# Reshaping a nanobody against a DUF3562 domain-containing protein

The surface this nanobody covers combines a helical face, rich in leucine and charged side chains, with a neighbouring loop and the start of the target chain. The target is a DUF3562 domain-containing protein from Intrasporangiaceae.

Target sequence: MTGVDEATALEQVRQGLSARFPTVAPSTVRAVVDDVYAVLDGPVRDYVPLLVERASRDRLRELAKRSGDRQRLVGSGPSGG

Starting nanobody: QVQLQESGGGLVQAGGSLRLSCAASGTTLSDAILGWYRQAPGKERELVAGITDGGFTTYADSVKSRFTISRDNAKNTVYLQMNSLKPEDTAVYYCAALHLGGRIIQYWGQGTQVTVSS

Computed backbone of the complex, before any changes:
Amino acid sequence: MTGVDEATALEQVRQGLSARFPTVAPSTVRAVVDDVYAVLDGPVRDYVPLLVERASRDRLRELAKRSGDRQRLVGSGPSGG
Amino acid sequence: QVQLQESGGGLVQAGGSLRLSCAASGTTLSDAILGWYRQAPGKERELVAGITDGGFTTYADSVKSRFTISRDNAKNTVYLQMNSLKPEDTAVYYCAALHLGGRIIQYWGQGTQVTVSS
């Protein structure tokens, strides 16, 4: 049993992750959180918002890393730049 | 052998404060999701605060703004700062650690009594 309101906690997860990954659109953050939540299955219902935050953070870090890598490659392309 | 050891409970007047500590041996807490549960007599155990390995926290509405969970990975310890205590906070408090390796394992402490007198 948990005294944590799951819906409110999940909204806090979305807001915190948007702030942590400012280069990722808020709509993308929401989609990742919703995907992680939708496939989460297990016996530890009390921890759902914490589990969702952890898994979503990992996915968003990889997504932000790939965006940063793409930007770096553009800057190293044409001469003169 | 994994052990979680709570400390810091006791008797306190309403409006007072206590800080609970939970130290782990036999496992490392740094990768775990940590929680504090409480159980009052005749009631089910309830999660009151949780914290991820990255520092994201959640709180039960009944303790929000009064309780603060924190962790010190160098000391392998999780804390619960409890301020503005009320008689309804009277319970046995348990720390818990959830490990998410290949097999999900949750460890429990023995519990520490918190009694808030009116």

All structures and effects on binding here are computed predictions, with none measured. Numbering runs sequentially along each chain, without an antibody numbering scheme. Every replacement is in the binder and is judged against the template, the best design so far.

## Trial 1: isoleucine 33 to tyrosine, threonine 52 to asparagine, glycine 54 to tyrosine

In CDR1, Ile33 rests against target Tyr47, Leu50, Leu51 and Arg54. In CDR2, Thr52 touches target Leu50 and hydrogen-bonds to Glu53, while Gly54 grazes target Arg20 and Arg57. Predicted affinity is far lower. No reliable complex emerges, leaving the cause unclear.

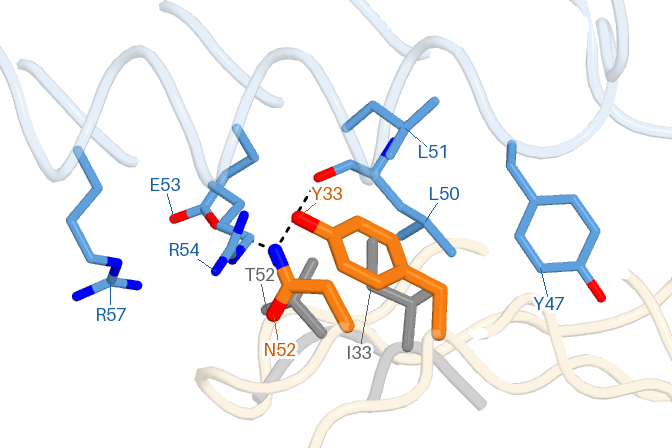
Isoleucine 33 to tyrosine and threonine 52 to asparagine near target Leu50 and Glu53, with old side chains gray, new ones orange and target residues blue. Only one of the repeated predictions is pictured each time, with dashes for its possible hydrogen bonds; the text counts only contacts that most of the models share.

## Trial 2: threonine 52 to aspartate, leucine 98 to threonine, glutamine 106 to valine

Thr52 bonds to target Glu53, while in CDR3 Leu98 leans on target Tyr47 and Gln106 hydrogen-bonds to it. The combination is expected to hurt badly. Its placement is uncertain, but aspartate might repel target Glu53.

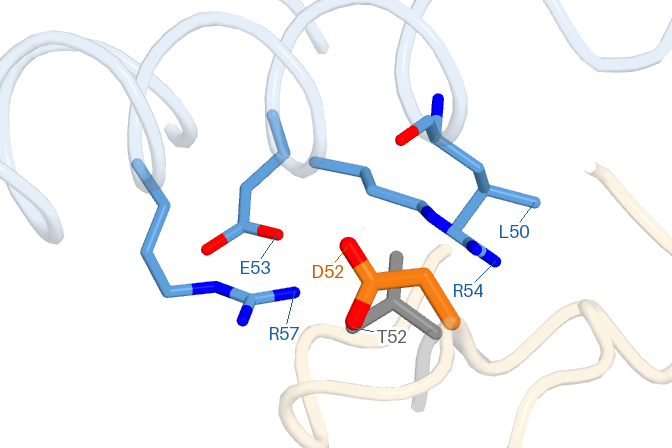
Threonine 52 to aspartate, overlaid on the template's pose near target Glu53.

## Trial 3: isoleucine 33 to valine, alanine 96 to aspartate, leucine 100 to valine

Ile33 and CDR3's Leu100 both reach target Leu51 and Arg54; Ala96 skims target Tyr47. Predicted affinity is essentially unchanged, and the template stays. Both valines largely withdraw from those shared partners, while Asp96 hydrogen-bonds to target Tyr47, so losses and gains may cancel.

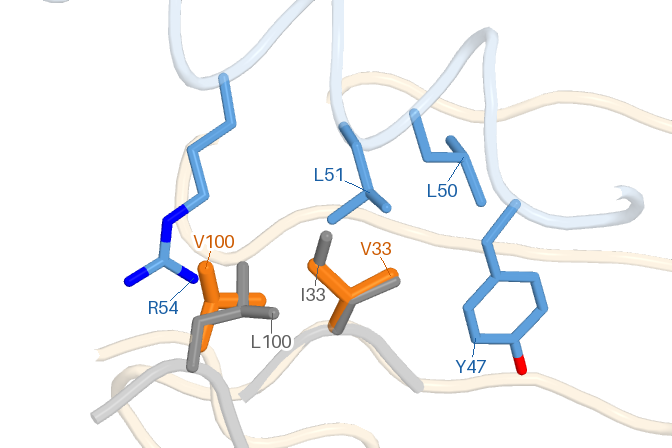
Isoleucine 33 and leucine 100 to valine, beside target Leu51 and Arg54.

## Trial 4: threonine 52 to asparagine, glycine 54 to tyrosine

Thr52 meets target Leu50 and Glu53, while Gly54 contributes little contact. This pair is expected to help and becomes the template. Asn52 keeps those partners, its amide adding a hydrogen bond to the target Leu50 backbone. Tyr54 lies against target Arg54 and Arg57 and hydrogen-bonds to Asp58 and Arg61. Either could explain the gain, and the comparison implicates Tyr33 in trial 1.

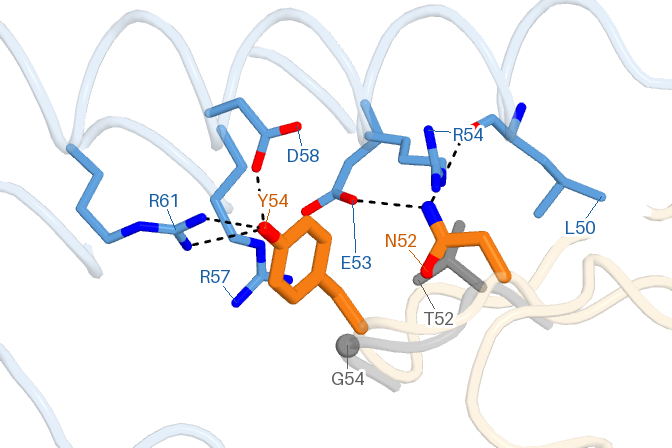
Glycine 54 to tyrosine and threonine 52 to asparagine, along target Leu50, Glu53, Asp58 and Arg61.

## Trial 5: glycine 35 to alanine, tyrosine 54 to methionine, leucine 100 to glycine

CDR1's Gly35 brushes target Tyr47, Tyr54 bonds to target Asp58 and Arg61, and Leu100 covers target Leu51 and Arg54. Predicted affinity is lower. The binder shifts: Met54 keeps only target Arg57, Gly100 offers a backbone bond to target Arg54, and binder Ile33 and Tyr37 leave target Tyr47. That lost packing may matter.

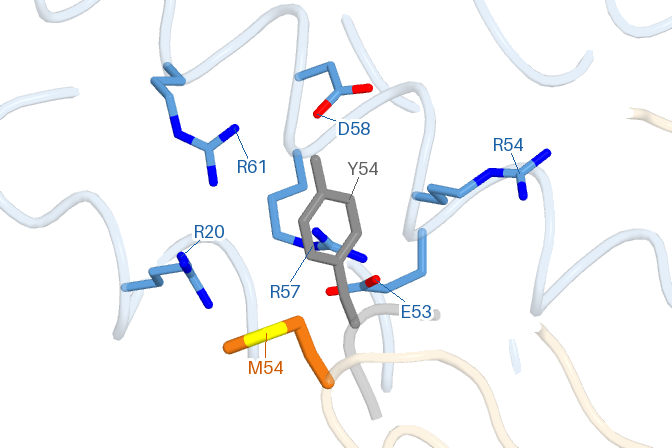
Tyrosine 54 to methionine, near target Arg57, Asp58 and Arg61.

## Trial 6: glycine 35 to phenylalanine, aspartate 53 to glutamine

Gly35 sits by target Tyr47, and CDR2's Asp53 forms a salt bridge with target Arg54. These replacements are expected to hurt severely. No dependable pose results; the ring may lack room, and glutamine removes a complementary charge.

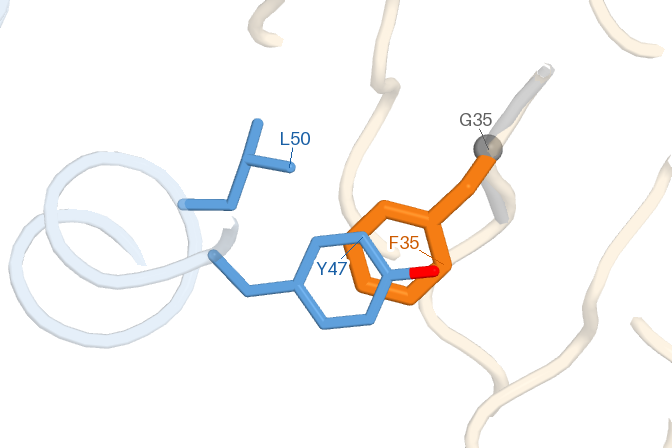
Glycine 35 to phenylalanine, overlaid on the template's pose beside target Tyr47 and Leu50.

## Trial 7: leucine 100 to glutamate

Leu100 lies against target Leu51 and Arg54. Predicted affinity is higher, and Glu100 is carried forward. It forms a salt bridge with target Arg54, which binder Asp31 and Ile33 also contact again. Charge pairing plausibly contributes, along with this resettling.

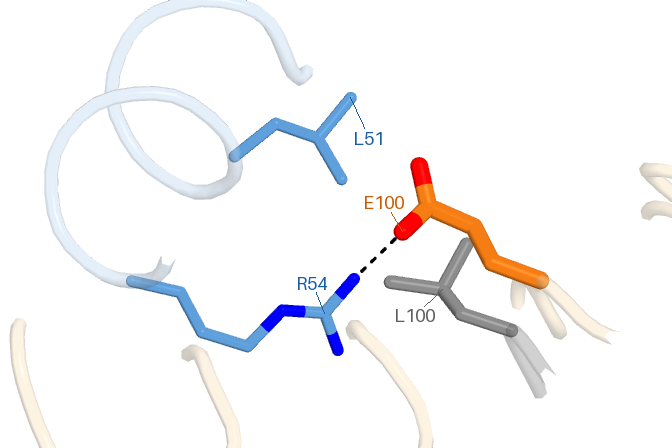
Leucine 100 to glutamate, beside target Leu51 and Arg54.

## Trial 8: tyrosine 54 to methionine, phenylalanine 56 to lysine

Tyr54 bonds to target Asp58 and Arg61, while CDR2's Phe56 nestles among target Gln12, Val13, Leu50 and Glu53. The variant has much lower predicted affinity. The model cannot place it reliably, but lysine probably suits that partly hydrophobic patch poorly.

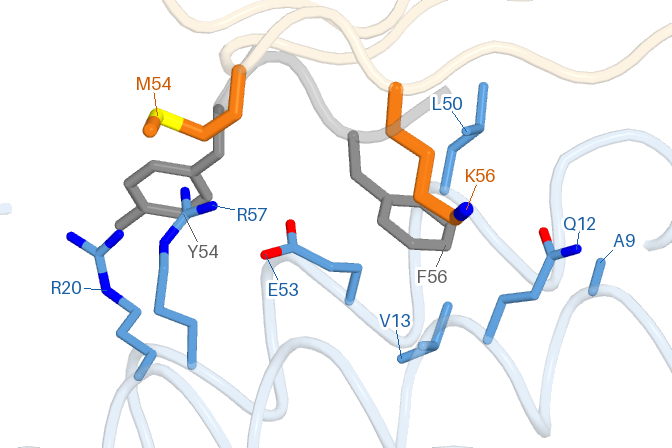
Tyrosine 54 to methionine and phenylalanine 56 to lysine, near target Val13, Leu50 and Arg57.

## Trial 9: isoleucine 33 to tyrosine

Ile33 spans target Tyr47, Leu50, Leu51 and Arg54. This replacement alone is expected to hurt greatly. Tyr33 keeps the same partners, but binder Asp31, Leu47 and Leu98 lose contact with target Arg54, Tyr47 and Leu51, respectively. The larger ring probably pries its surroundings apart.

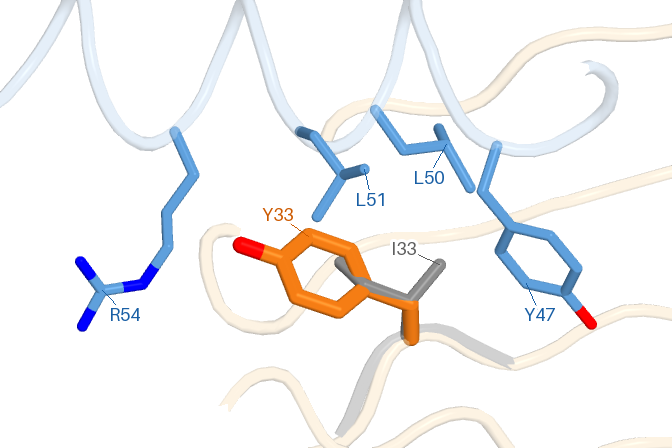
Isoleucine 33 to tyrosine, among target Tyr47, Leu50, Leu51 and Arg54.

## Trial 10: tyrosine 54 to glycine, threonine 58 to isoleucine, glutamate 100 to proline

Tyr54 bonds to target Asp58 and Arg61, CDR2's Thr58 touches target Val4 and Leu50, and Glu100 pairs with target Arg54. Together the replacements are expected to help, giving a new template.

Gly54 and Pro100 make only glancing contact, while Ile58 keeps threonine's partners, whose hydrophobic side chains may suit it better. Binder Asp53 gains a salt bridge with target Arg57, and binder Arg103 and Ile105 reach target Asp41 and Tyr47. Proline might reshape CDR3, though the credit cannot be divided here.

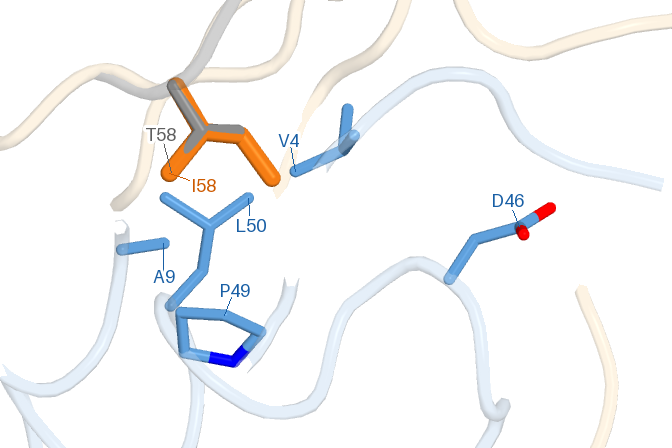
Threonine 58 to isoleucine, near target Val4 and Leu50.

## Trial 11: isoleucine 33 to tyrosine, glycine 54 to tyrosine

Ile33 occupies the patch around target Tyr47 and Leu50; Gly54 hardly reaches target Arg20 and Arg57. Predicted affinity is sharply lower. Tyr54 bonds to target Arg54, Asp58 and Arg61, and Tyr33 retains isoleucine's partners. However, binder Gly35 and Leu47 lose contacts with target Tyr47, again suggesting crowding.

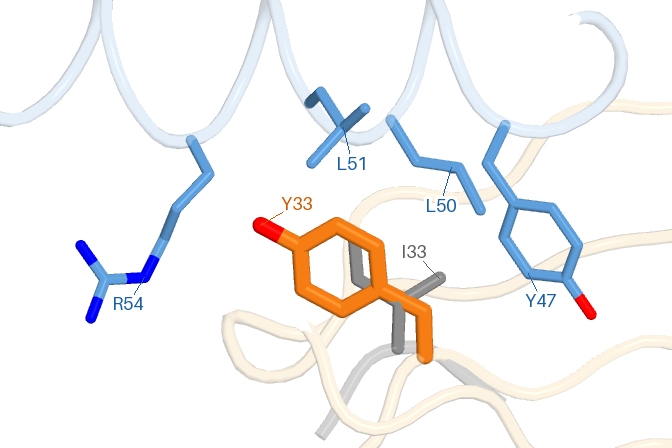
Isoleucine 33 to tyrosine, beside target Tyr47 and Leu50.

## Trial 12: glycine 54 to tyrosine, proline 100 to glutamate, glycine 101 to arginine

Gly54 skims target Arg20 and Arg57, Pro100 skims target Arg54, and CDR3's Gly101 has no lasting partner. The set is expected to hurt. Tyr54 and Glu100 recover their earlier bonds, and Arg101 pairs with target Asp58 but approaches target Arg54. Repulsion there, or binder Asp53 losing target Arg57, may outweigh the additions.

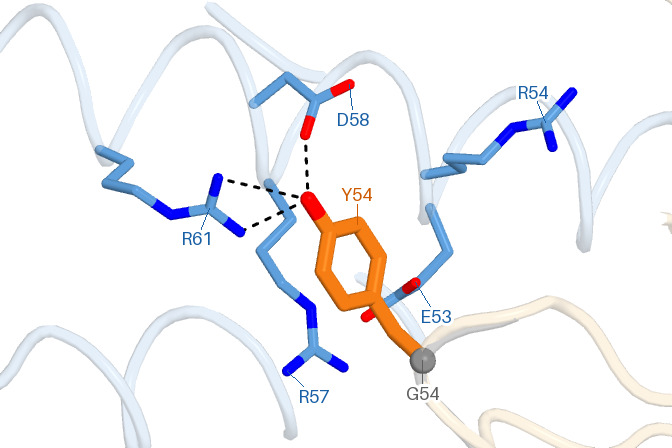
Glycine 54 to tyrosine, near target Arg57, Asp58 and Arg61.

## Trial 13: asparagine 52 to serine, isoleucine 58 to alanine

Both original residues contact target Leu50; Asn52 also bonds to target Glu53, and Ile58 touches target Val4. The result is far lower predicted affinity. Ser52 and Ala58 keep target Glu53 and Val4 but fall short of Leu50, and uncovering that leucine is a likely cost.

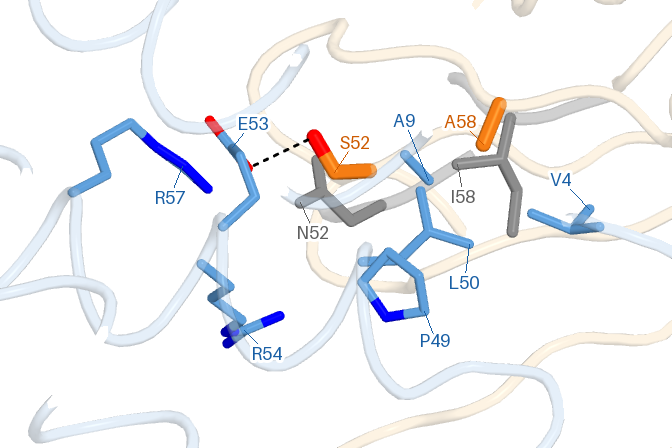
Asparagine 52 to serine and isoleucine 58 to alanine, around target Val4, Leu50 and Glu53.

## Trial 14: isoleucine 33 to tyrosine, glycine 101 to arginine

Ile33 reaches from target Tyr47 to Arg54, while Gly101 has no consistent contact. The pair is expected to hurt considerably. Tyr33 misses target Arg54, Arg101 brings a like charge near it, and binder Gly35 loses its bond to target Tyr47. Crowding and repulsion may both contribute.

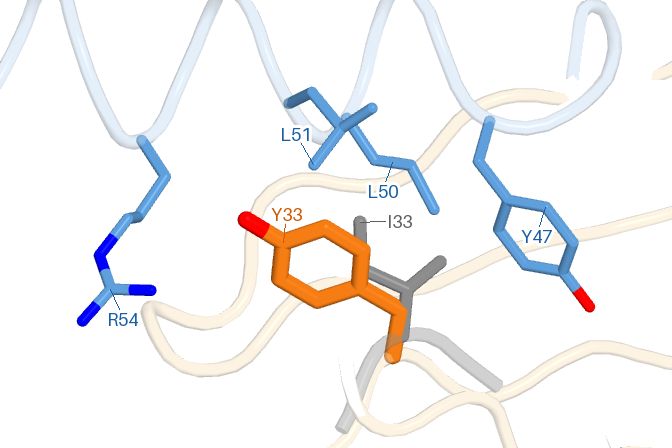
Isoleucine 33 to tyrosine, with target Tyr47, Leu51 and Arg54.

## Trial 15: glycine 50 to aspartate, glycine 54 to alanine

CDR2's Gly50 just brushes target Leu50, as Gly54 does target Arg20 and Arg57. Predicted affinity is much lower. With no trustworthy pose, one can only suspect that a charge fits poorly against the leucine.

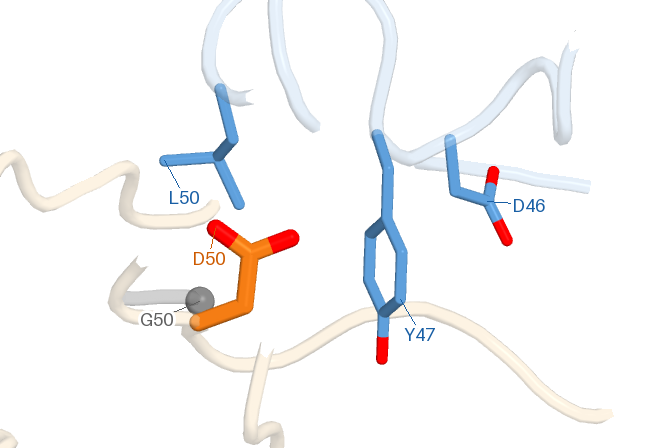
Glycine 50 to aspartate, overlaid on the template's pose near target Asp46, Tyr47 and Leu50.

## Trial 16: glycine 54 to tyrosine

Gly54 lies lightly against target Arg20 and Arg57. The replacement is expected to hurt. Tyr54 bonds to target Asp58 and Arg61, but binder Asp53 loses target Arg57 and binder Phe56 leaves target Leu50. The ring apparently displaces more useful contacts, which hints that Asn52 drove the gain in trial 4.

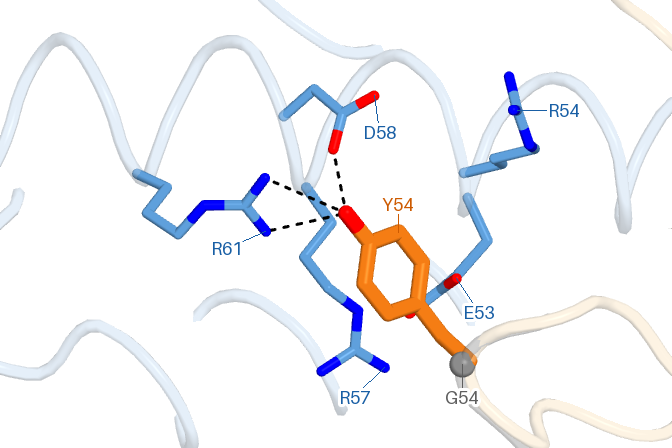
Glycine 54 to tyrosine, alongside target Arg54, Arg57, Asp58 and Arg61.

## What this target wants from a binder

The best design comes from trial 10, with a confidently modelled interface and far higher predicted affinity than the start. Its net replacements are threonine 52 to asparagine, threonine 58 to isoleucine and leucine 100 to proline.

Final nanobody: QVQLQESGGGLVQAGGSLRLSCAASGTTLSDAILGWYRQAPGKERELVAGINDGGFTIYADSVKSRFTISRDNAKNTVYLQMNSLKPEDTAVYYCAALHPGGRIIQYWGQGTQVTVSS

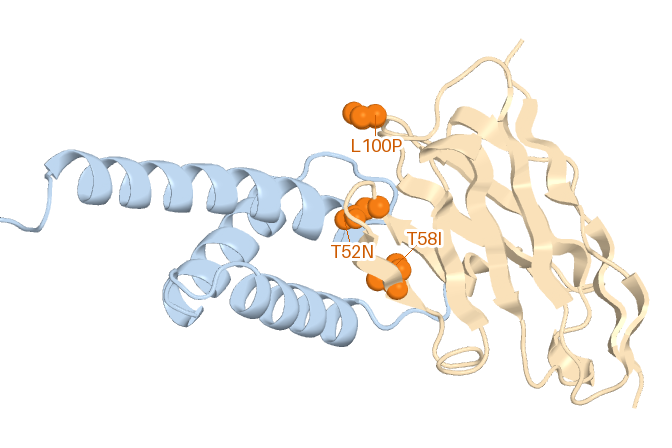
The final complex, with the target pale blue, the binder pale orange and side chains that differ from the start as orange spheres.

The predictions favor close hydrophobic cover of target Tyr47 and Leu50. In the binder, that means a modest aliphatic side chain at 33, aromatic Phe56 and Ile58, with Tyr37, Leu47, Leu98 and Ile105 gathered around target Tyr47.

Polar contacts complete the modelled fit: binder Asn52 bonds to target Glu53 and the Leu50 backbone, while binder Asp53 and Arg103 pair with target Arg57 and Asp41. Binder position 100 accepts glutamate or, in the final combination, proline.

The predictions argue most clearly against tyrosine at binder position 33 and, in the final template, at 54. Evidence from combined replacements also discourages enlarging binder Gly35 or Gly50, shortening 52 and 58 together, and introducing aspartate at 52, lysine at 56 or arginine at 101. An added contact appears worthwhile only when the surrounding fit survives it.